User: The target is a CARDB domain-containing protein.

Target sequence: MTVTGVQRAQTGGLHAVVVTIVNTGLDTASYAVQVDFTDTSGKAVDSAVVGVEGLPAGDKAQPIAFSRAPADQTLLPVVVKAVRF

Starting antibody Fv, numbered sequentially along each chain: VH: QVQLKQSGPGLVQPGGSLSITCTVSGFSLEFFIIHWVRQSPGKGLEWLGVIESDGSTNYNTPFTSRLSINKDNSKSQVFFKMNSLQSNDTAIYYCARGMFSPLDGFNYWGQGTLVTVSA VL: DIQMTQSPVILSVSPGERVSFSCRASQSVYVLLHWYQQRTNGSPRLLIKYASTLHSGIPSRFSGSGSGTDFTLSINSVESEDIADYYCQQSYSTLWTFGAGTKLELK

A model of the two together, with the target as the first chain:
Amino acid sequence: MTVTGVQRAQTGGLHAVVVTIVNTGLDTASYAVQVDFTDTSGKAVDSAVVGVEGLPAGDKAQPIAFSRAPADQTLLPVVVKAVRF
Amino acid sequence: QVQLKQSGPGLVQPGGSLSITCTVSGFSLEFFIIHWVRQSPGKGLEWLGVIESDGSTNYNTPFTSRLSINKDNSKSQVFFKMNSLQSNDTAIYYCARGMFSPLDGFNYWGQGTLVTVSA
Amino acid sequence: DIQMTQSPVILSVSPGERVSFSCRASQSVYVLLHWYQQRTNGSPRLLIKYASTLHSGIPSRFSGSGSGTDFTLSINSVESEDIADYYCQQSYSTLWTFGAGTKLELK
């Protein structure tokens, strides 16, 4: 799983990241992914969970994780947990 | 298929209590958030409260003293209880599924439970 | 509380016409704004999430735009099955609120 930042103009100014989820398994599966928004020291200032329901084998999904942390704060997104179910 | 099925309609006397069971299928309450919303001619759609995947709850301010939401993950059931109903609580009550975040919209809704409060 | 104001109360259009629904928030909700359709005797149905993202299974004639306080839902060619009430809802505040709705009628 990978995360990519989203331009603030596209979100109206919220911190946002695209989480790319690929089902590399053989069966349809659902995924939940926890993303931490970390400050420049590596400390998590906010956290979000995103996911996809019923993703077919071989397919990908790109849900967006948002943070309501102050818009003027620089945050680095980190995937800290992923669950396949 | 994702489904939320609500227990049937209720007639409640003023001051009485309302209990609705929302039985879910096609997903696990372990991973999804359930909201409760009511709809009335006077106030339209009104958010009442939420139970998150971990069981924590949050209630709309006017309802904090008389609303309780609980769940049983193993039975796939969410329980809505409201006390001290008055005539202005007459409404259709819905359970609705959020995705994984409280910032998401409500992507599946129960069929609604008509609750009438009459003297 | 963040108040959501929808206008107009009623839209009357002919089949095939383009229609737009307005929703205004009392303060910025960024893009955390969702649109629902409710047909007579039905439950609400999610159409648009995060202001502009079409929900799975929703026809492409529906679209959404806006951010901050001003939002628009559009149907580019109205069909008879689109007769319904339409609601906006913000999820920025932990006290989620809905607009009062706009009724779509066919002439």

Advisor: All structures and binding outcomes here are computed, not measured.

User: Does heavy p.Phe32Trp + heavy p.Phe100Tyr + light p.Tyr50Lys outperform the starting design?

Advisor: No, it is predicted to underperform badly, with no reliable placement on the target. In the starting design, which remains the incumbent, heavy Phe32 lies against target Glu53 and Phe85, heavy Phe100 against target Ala32, Val49, Val50, Gly51 and Phe85, and light Tyr50 against target Phe66. Added bulk or polarity could disturb any of these.

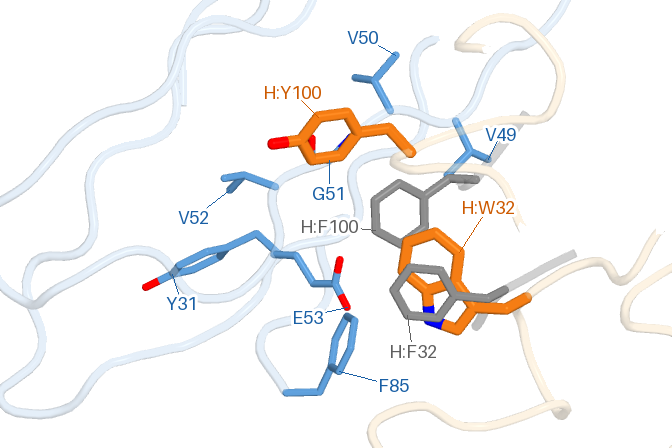
Heavy p.Phe100Tyr + heavy p.Phe32Trp laid onto the earlier pose near target Val49, Glu53 and Phe85, with old side chains gray, new ones orange and target residues blue. Each close-up shows one of several predicted models, with close polar atoms joined by dashes; the description keeps to bonds found in a majority of the models.

User: Is light p.Tyr30Leu a favourable substitution?

Advisor: No, it is predicted to be unfavourable. Leucine meets target Gly13 and Leu14 as tyrosine does, but light Tyr92 stops packing against target Arg68, while light Ser91 gains a backbone hydrogen bond to it. A flat ring may cover this glycine-containing target loop better than a branched chain.

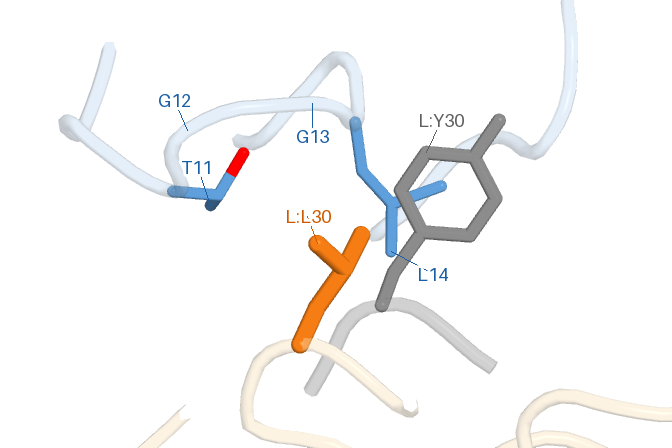
Light p.Tyr30Leu beside target Gly13 and Leu14.

User: Is heavy p.Phe27Tyr + heavy p.Ser101Thr + light p.Leu32Phe likely to strengthen binding?

Advisor: No, predicted binding is far weaker, and no dependable pose emerges. Heavy Phe27 and Ser101 only graze target Glu53 and Val49, respectively, whereas light Leu32 nestles against target Leu14 and Phe66. A ring might crowd that spot, though the three substitutions cannot be separated.

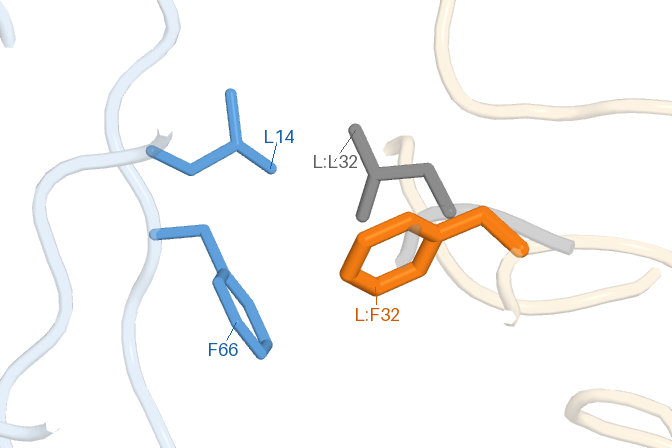
Light p.Leu32Phe with target Leu14 and Phe66.

User: Does light p.Tyr30Phe outperform the incumbent?

Advisor: No, predicted performance is on par, so tyrosine stays. Phenylalanine keeps the contacts with target Gly13 and Leu14 and adds Gly12. Together with the leucine result, this suggests that the ring matters and its hydroxyl is dispensable.

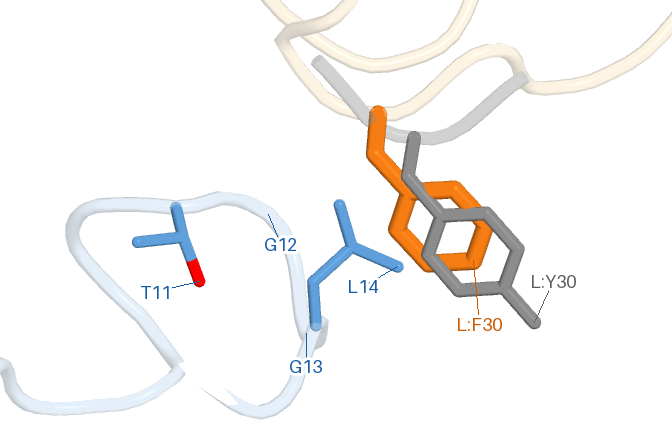
Light p.Tyr30Phe against target Gly12, Gly13 and Leu14.

User: Would heavy p.Phe100Val + light p.Tyr92Val be favourable?

Advisor: No, it is strongly unfavourable in the prediction, which finds no convincing binding position. Valine probably cannot span the target strands that heavy Phe100 covers from CDR-H3. In CDR-L3, light Tyr92 packs against target Arg68 and hydrogen-bonds to it through the backbone, so a second contacting ring disappears too.

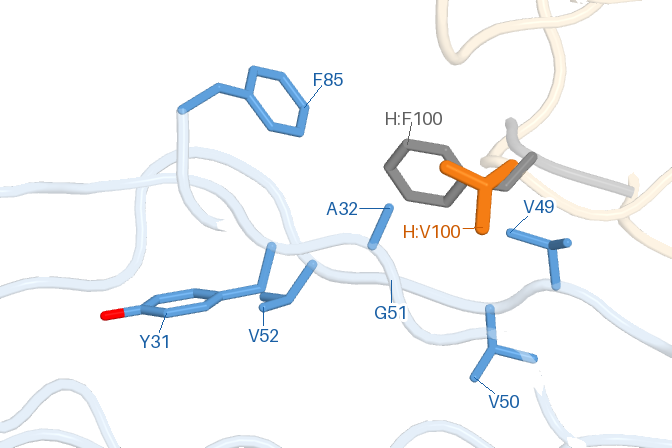
Heavy p.Phe100Val near target Ala32, Val49, Gly51 and Phe85.

User: Should heavy p.Phe31Tyr + heavy p.Leu103Ile + light p.His55Gln strengthen binding?

Advisor: Yes, stronger binding is predicted, and this becomes the incumbent. Heavy Tyr31 keeps the packing on target Val83 and Phe85, heavy Ile103 keeps that on target Phe66 and Arg68, and light position 55 makes no lasting contact either way. These unchanged contacts do not explain the gain or single out a substitution.

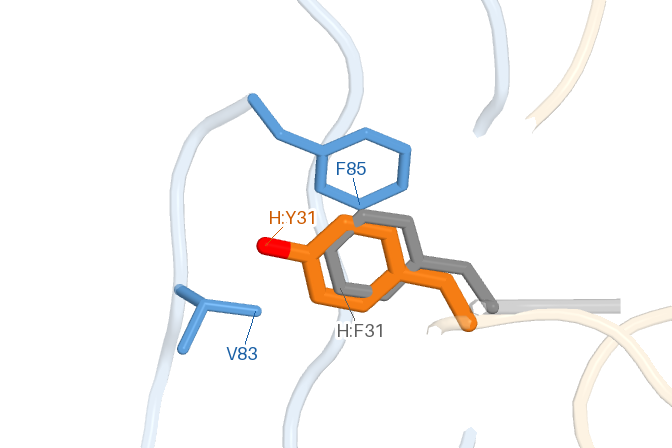
Heavy p.Phe31Tyr against target Val83 and Phe85.

User: Does heavy p.Arg97Lys + heavy p.Phe100Gly + light p.Tyr30Met beat that incumbent?

Advisor: No, it is predicted to fall far short, without a trustworthy pose. Heavy Arg97 forms a salt bridge with target Glu53, and lysine keeps the charge with different reach and geometry. Glycine removes the heavy Phe100 side chain entirely, and methionine replaces the ring over target Gly13 and Leu14. Any of these could contribute.

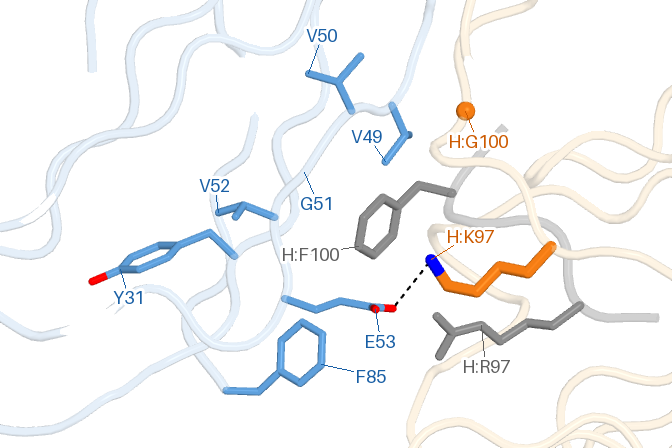
Heavy p.Phe100Gly + heavy p.Arg97Lys near target Val49, Glu53 and Phe85.

User: Is heavy p.Phe27Leu + light p.Leu32Ile a favourable change?

Advisor: No, it is predicted to be very unfavourable. Heavy position 27 loses its faint touch on target Glu53. Light Ile32 keeps target Leu14 and Phe66 but drops Arg68, which leucine reaches in the incumbent. Heavy Ile103 also leaves target Phe66, although light Tyr30 gains target Gly12. Isoleucine's branching may fit poorly, or heavy Phe27 may support its own loop.

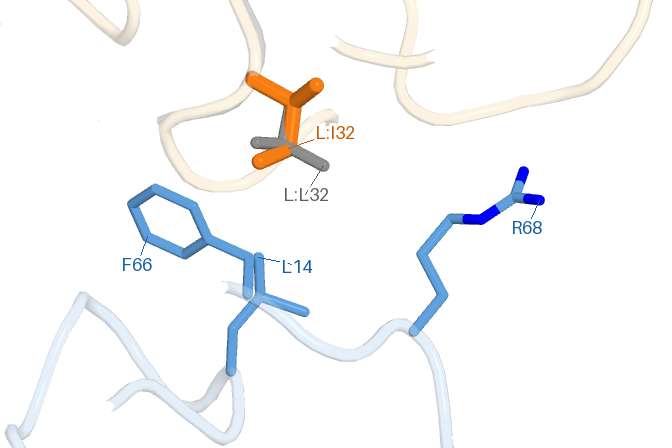
Light p.Leu32Ile among target Leu14, Phe66 and Arg68.

User: Is heavy p.Glu30Lys + light p.Trp96Leu likely to strengthen binding?

Advisor: Yes, the prediction improves, and both substitutions join the incumbent. Neither position touches the target consistently, before or after, so contacts offer no explanation. The charge reversal or the smaller CDR-L3 side chain could act indirectly.

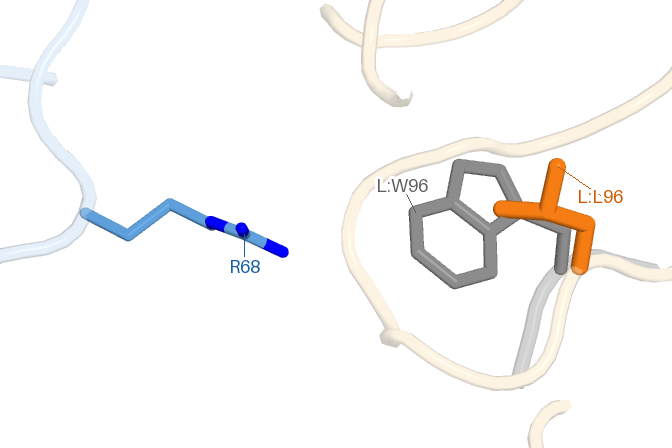
Light p.Trp96Leu shown with target Arg68.

User: Does heavy p.Ser101Asp outperform the incumbent?

Advisor: Yes, it is predicted to outperform it and is carried forward. Serine only brushes target Val49, whereas aspartate hydrogen-bonds to that residue's backbone. A carboxylate can accept a bond from an exposed strand amide, plausibly anchoring CDR-H3 beside heavy Phe100. Light Ser91 also gains a backbone hydrogen bond to target Arg68, while heavy Ile103 loses target Phe66.

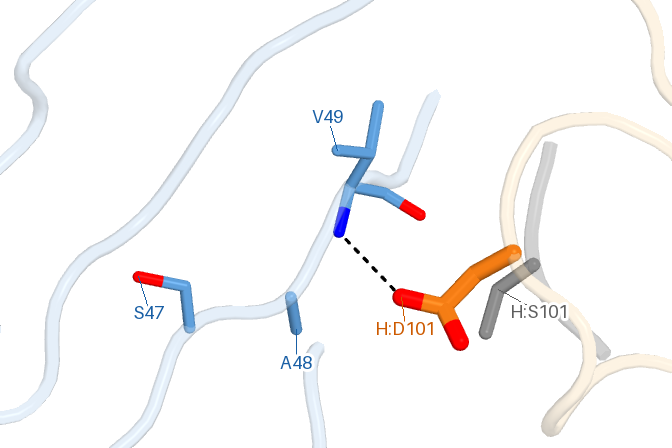
Heavy p.Ser101Asp beside target Ser47, Ala48 and Val49.

User: Is heavy p.Tyr31Trp + heavy p.Phe100Arg favourable?

Advisor: No, the predicted result is far worse, with no credible pose. Tryptophan enlarges the ring resting on target Val83 and Phe85, and arginine brings charge to the largely nonpolar patch under heavy Phe100. Every replacement of that phenylalanine so far accompanies a lost pose, though always alongside other substitutions.

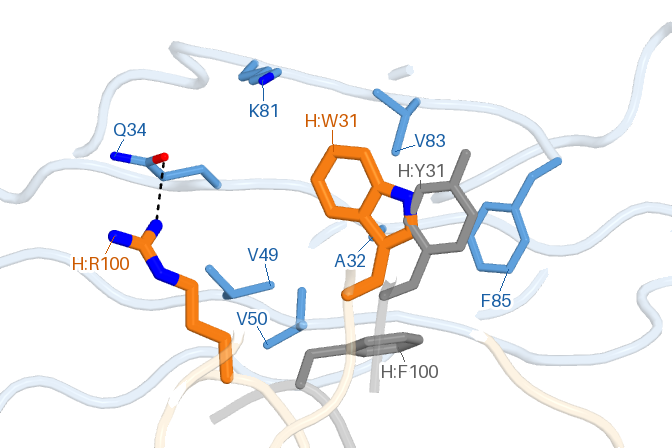
Heavy p.Phe100Arg + heavy p.Tyr31Trp near target Val49, Val83 and Phe85.

User: Is light p.Tyr30Trp expected to strengthen binding?

Advisor: No, it is expected to weaken it greatly. Tryptophan leaves target Gly13 and Leu14 for Gln10, Thr11 and Phe66, hydrogen-bonding to the Gln10 backbone. Light Val31 loses target Phe66, target Leu14 passes from light Leu32 to light Tyr92, and heavy Ile103 swaps target Arg68 for Phe66. The double ring seems too large for tyrosine's place.

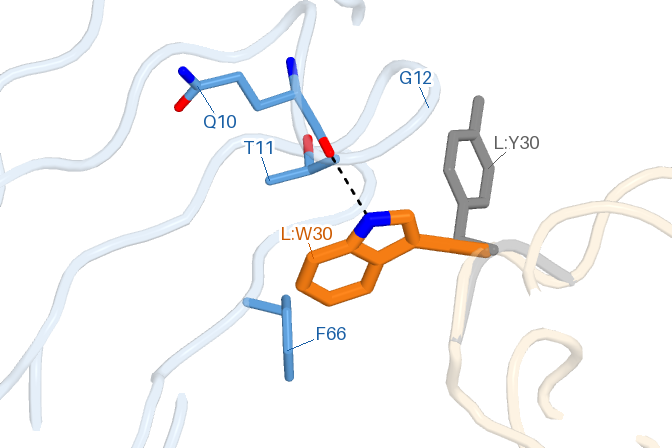
Light p.Tyr30Trp near target Gln10, Thr11 and Phe66, with the old binder laid onto the new pose.

User: Does heavy p.Tyr31Lys + light p.Tyr30Arg do better than the incumbent?

Advisor: No, it does far worse in the prediction. Heavy Lys31 keeps target Phe85 but loses Val83. Light Arg30 lies along target Gly12 and Leu14 and hydrogen-bonds to the Gly13 backbone, while heavy Ile103 moves from target Arg68 to Phe66. Flexible, charged chains appear to be poor replacements for this pair of rings.

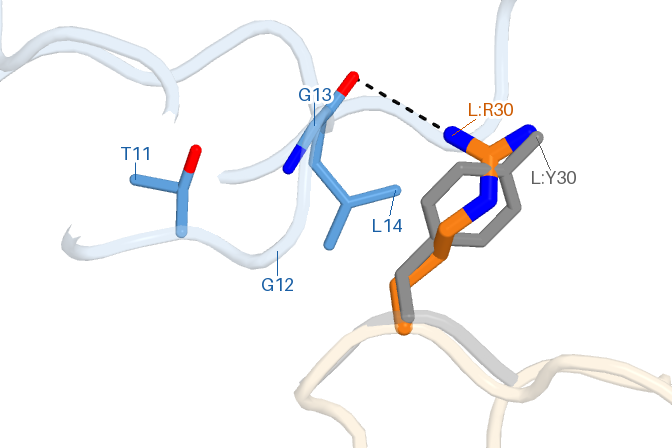
Light p.Tyr30Arg along target Gly12, Gly13 and Leu14.

User: Would light p.Tyr30Gln + light p.Ser91Tyr + light p.Tyr92Glu be a favourable change?

Advisor: No, it is computed to be highly unfavourable. Light Gln30 trades target Gly13 for Gly12, keeping Leu14. Light Tyr91 packs against target Arg68, but the backbone hydrogen bonds from light positions 91 and 92 vanish, as does heavy Ile103's contact with that arginine. Light Glu92 makes no persistent contact despite its complementary charge. The loosened hold on target Arg68 probably contributes.

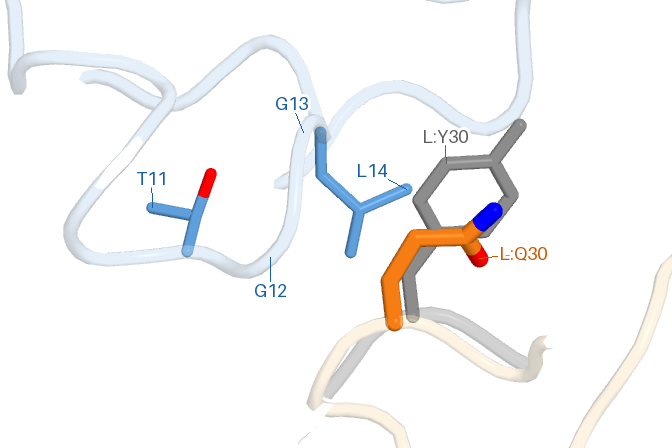
Light p.Tyr30Gln beside target Gly12 and Leu14.

User: Is light p.Val31Ile likely to strengthen binding?

Advisor: No, it is predicted to be neutral, and valine stays. Both side chains rest on target Thr11 and Phe66, so the extra carbon apparently fits without adding anything useful.

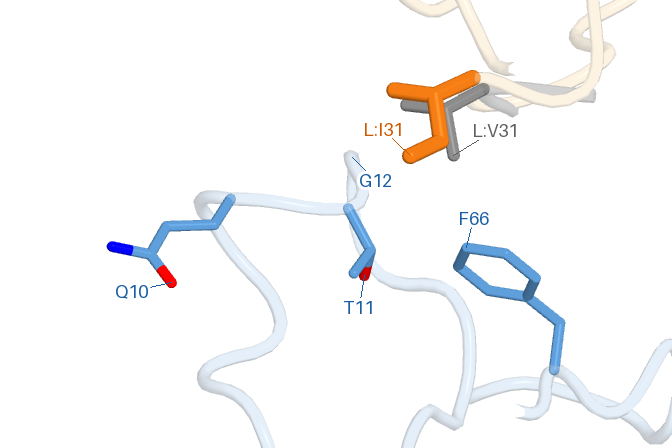
Light p.Val31Ile against target Thr11 and Phe66.

User: Does heavy p.Tyr31Lys + heavy p.Phe32Leu outperform the incumbent?

Advisor: No, it is predicted to underperform by a wide margin. Heavy Lys31 again loses target Val83, and heavy Leu32 keeps neither of phenylalanine's contacts, target Glu53 and Phe85. Heavy Ile103 shifts from target Arg68 to Phe66. The two CDR-H1 rings likely provide a cover around target Phe85 that these side chains cannot.

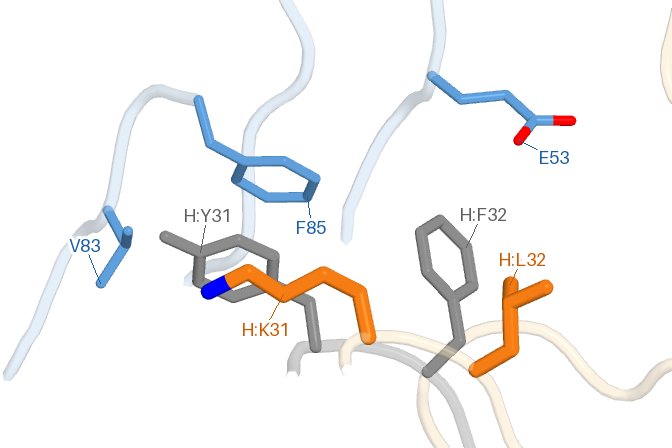
Heavy p.Tyr31Lys + heavy p.Phe32Leu near target Glu53, Val83 and Phe85.

User: Is heavy p.Tyr31Phe + heavy p.Asp101Ser favourable?

Advisor: No, restoring these starting residues is predicted to be unfavourable. Heavy Phe31 still meets target Val83 and Phe85, but heavy Ser101 gives up the hydrogen bond to target Val49. Light Ser91 loses its bond to target Arg68, and heavy Ile103 regains target Phe66. This mirrors the aspartate step, pointing to that position without excluding a role for tyrosine.

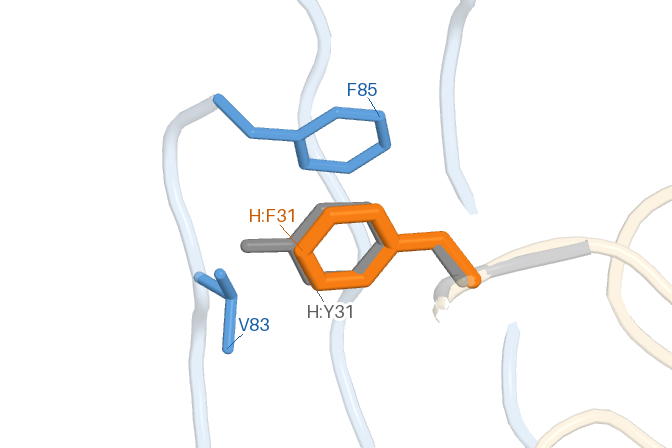
Heavy p.Tyr31Phe against target Val83 and Phe85.

User: Is heavy p.Tyr31His + heavy p.Phe32Tyr + heavy p.Asp101Glu likely to strengthen binding?

Advisor: No, weaker binding is predicted. Heavy Tyr32 keeps its packing and adds a hydrogen bond to target Glu53. Heavy Glu101 retains the bond to the target Val49 backbone and packs on target Ala48 and Val49. However, heavy His31 loses target Val83, and heavy Ile103 exchanges target Arg68 for Phe66. Those losses may outweigh the additions.

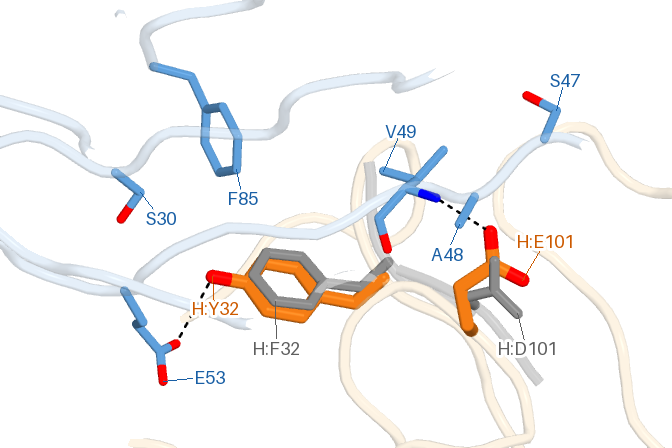
Heavy p.Phe32Tyr + heavy p.Asp101Glu near target Ala48, Val49, Glu53 and Phe85.

User: Which design is best overall?

Advisor: The incumbent, which has a confidently modelled interface and is predicted to bind far better than the start. It carries heavy p.Glu30Lys + p.Phe31Tyr + p.Ser101Asp + p.Leu103Ile and light p.His55Gln + p.Trp96Leu.

Its sequence is: VH: QVQLKQSGPGLVQPGGSLSITCTVSGFSLKYFIIHWVRQSPGKGLEWLGVIESDGSTNYNTPFTSRLSINKDNSKSQVFFKMNSLQSNDTAIYYCARGMFDPIDGFNYWGQGTLVTVSA VL: DIQMTQSPVILSVSPGERVSFSCRASQSVYVLLHWYQQRTNGSPRLLIKYASTLQSGIPSRFSGSGSGTDFTLSINSVESEDIADYYCQQSYSTLLTFGAGTKLELK

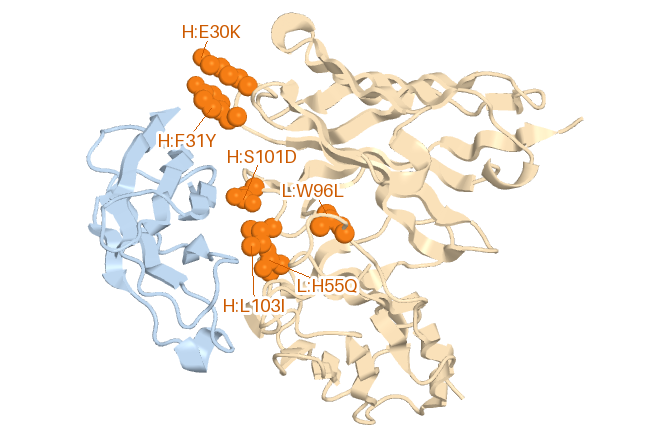
The final complex, with the target pale blue, the binder pale orange and side chains that differ from the start as orange spheres.

User: What does this target want from a binder?

Advisor: On the heavy chain, the predictions favour Phe100 across the target's Ala32, Val49 to Gly51 and Phe85, with Tyr31 and Phe32 covering target Val83, Phe85 and Glu53. Heavy Arg97 pairs with target Glu53. Heavy Asp101, which bonds to the target Val49 backbone, is the only substitution predicted to help when tested alone.

On the light chain, they favour tyrosine or phenylalanine at 30, over target Gly13 and Leu14, and valine or isoleucine at 31. Light Val31, Leu32 and Tyr50 give target Phe66 hydrophobic partners. Target Arg68 is held by the backbone of light Ser91 and Tyr92, with packing from light Tyr92 and heavy Ile103.

They disfavour leucine or tryptophan at light 30 and, on the evidence of combined substitutions only, replacing heavy Phe100, altering light Leu32 or trading the contacting rings for small or charged side chains. An extra hydrogen bond does not appear to repay disrupted packing.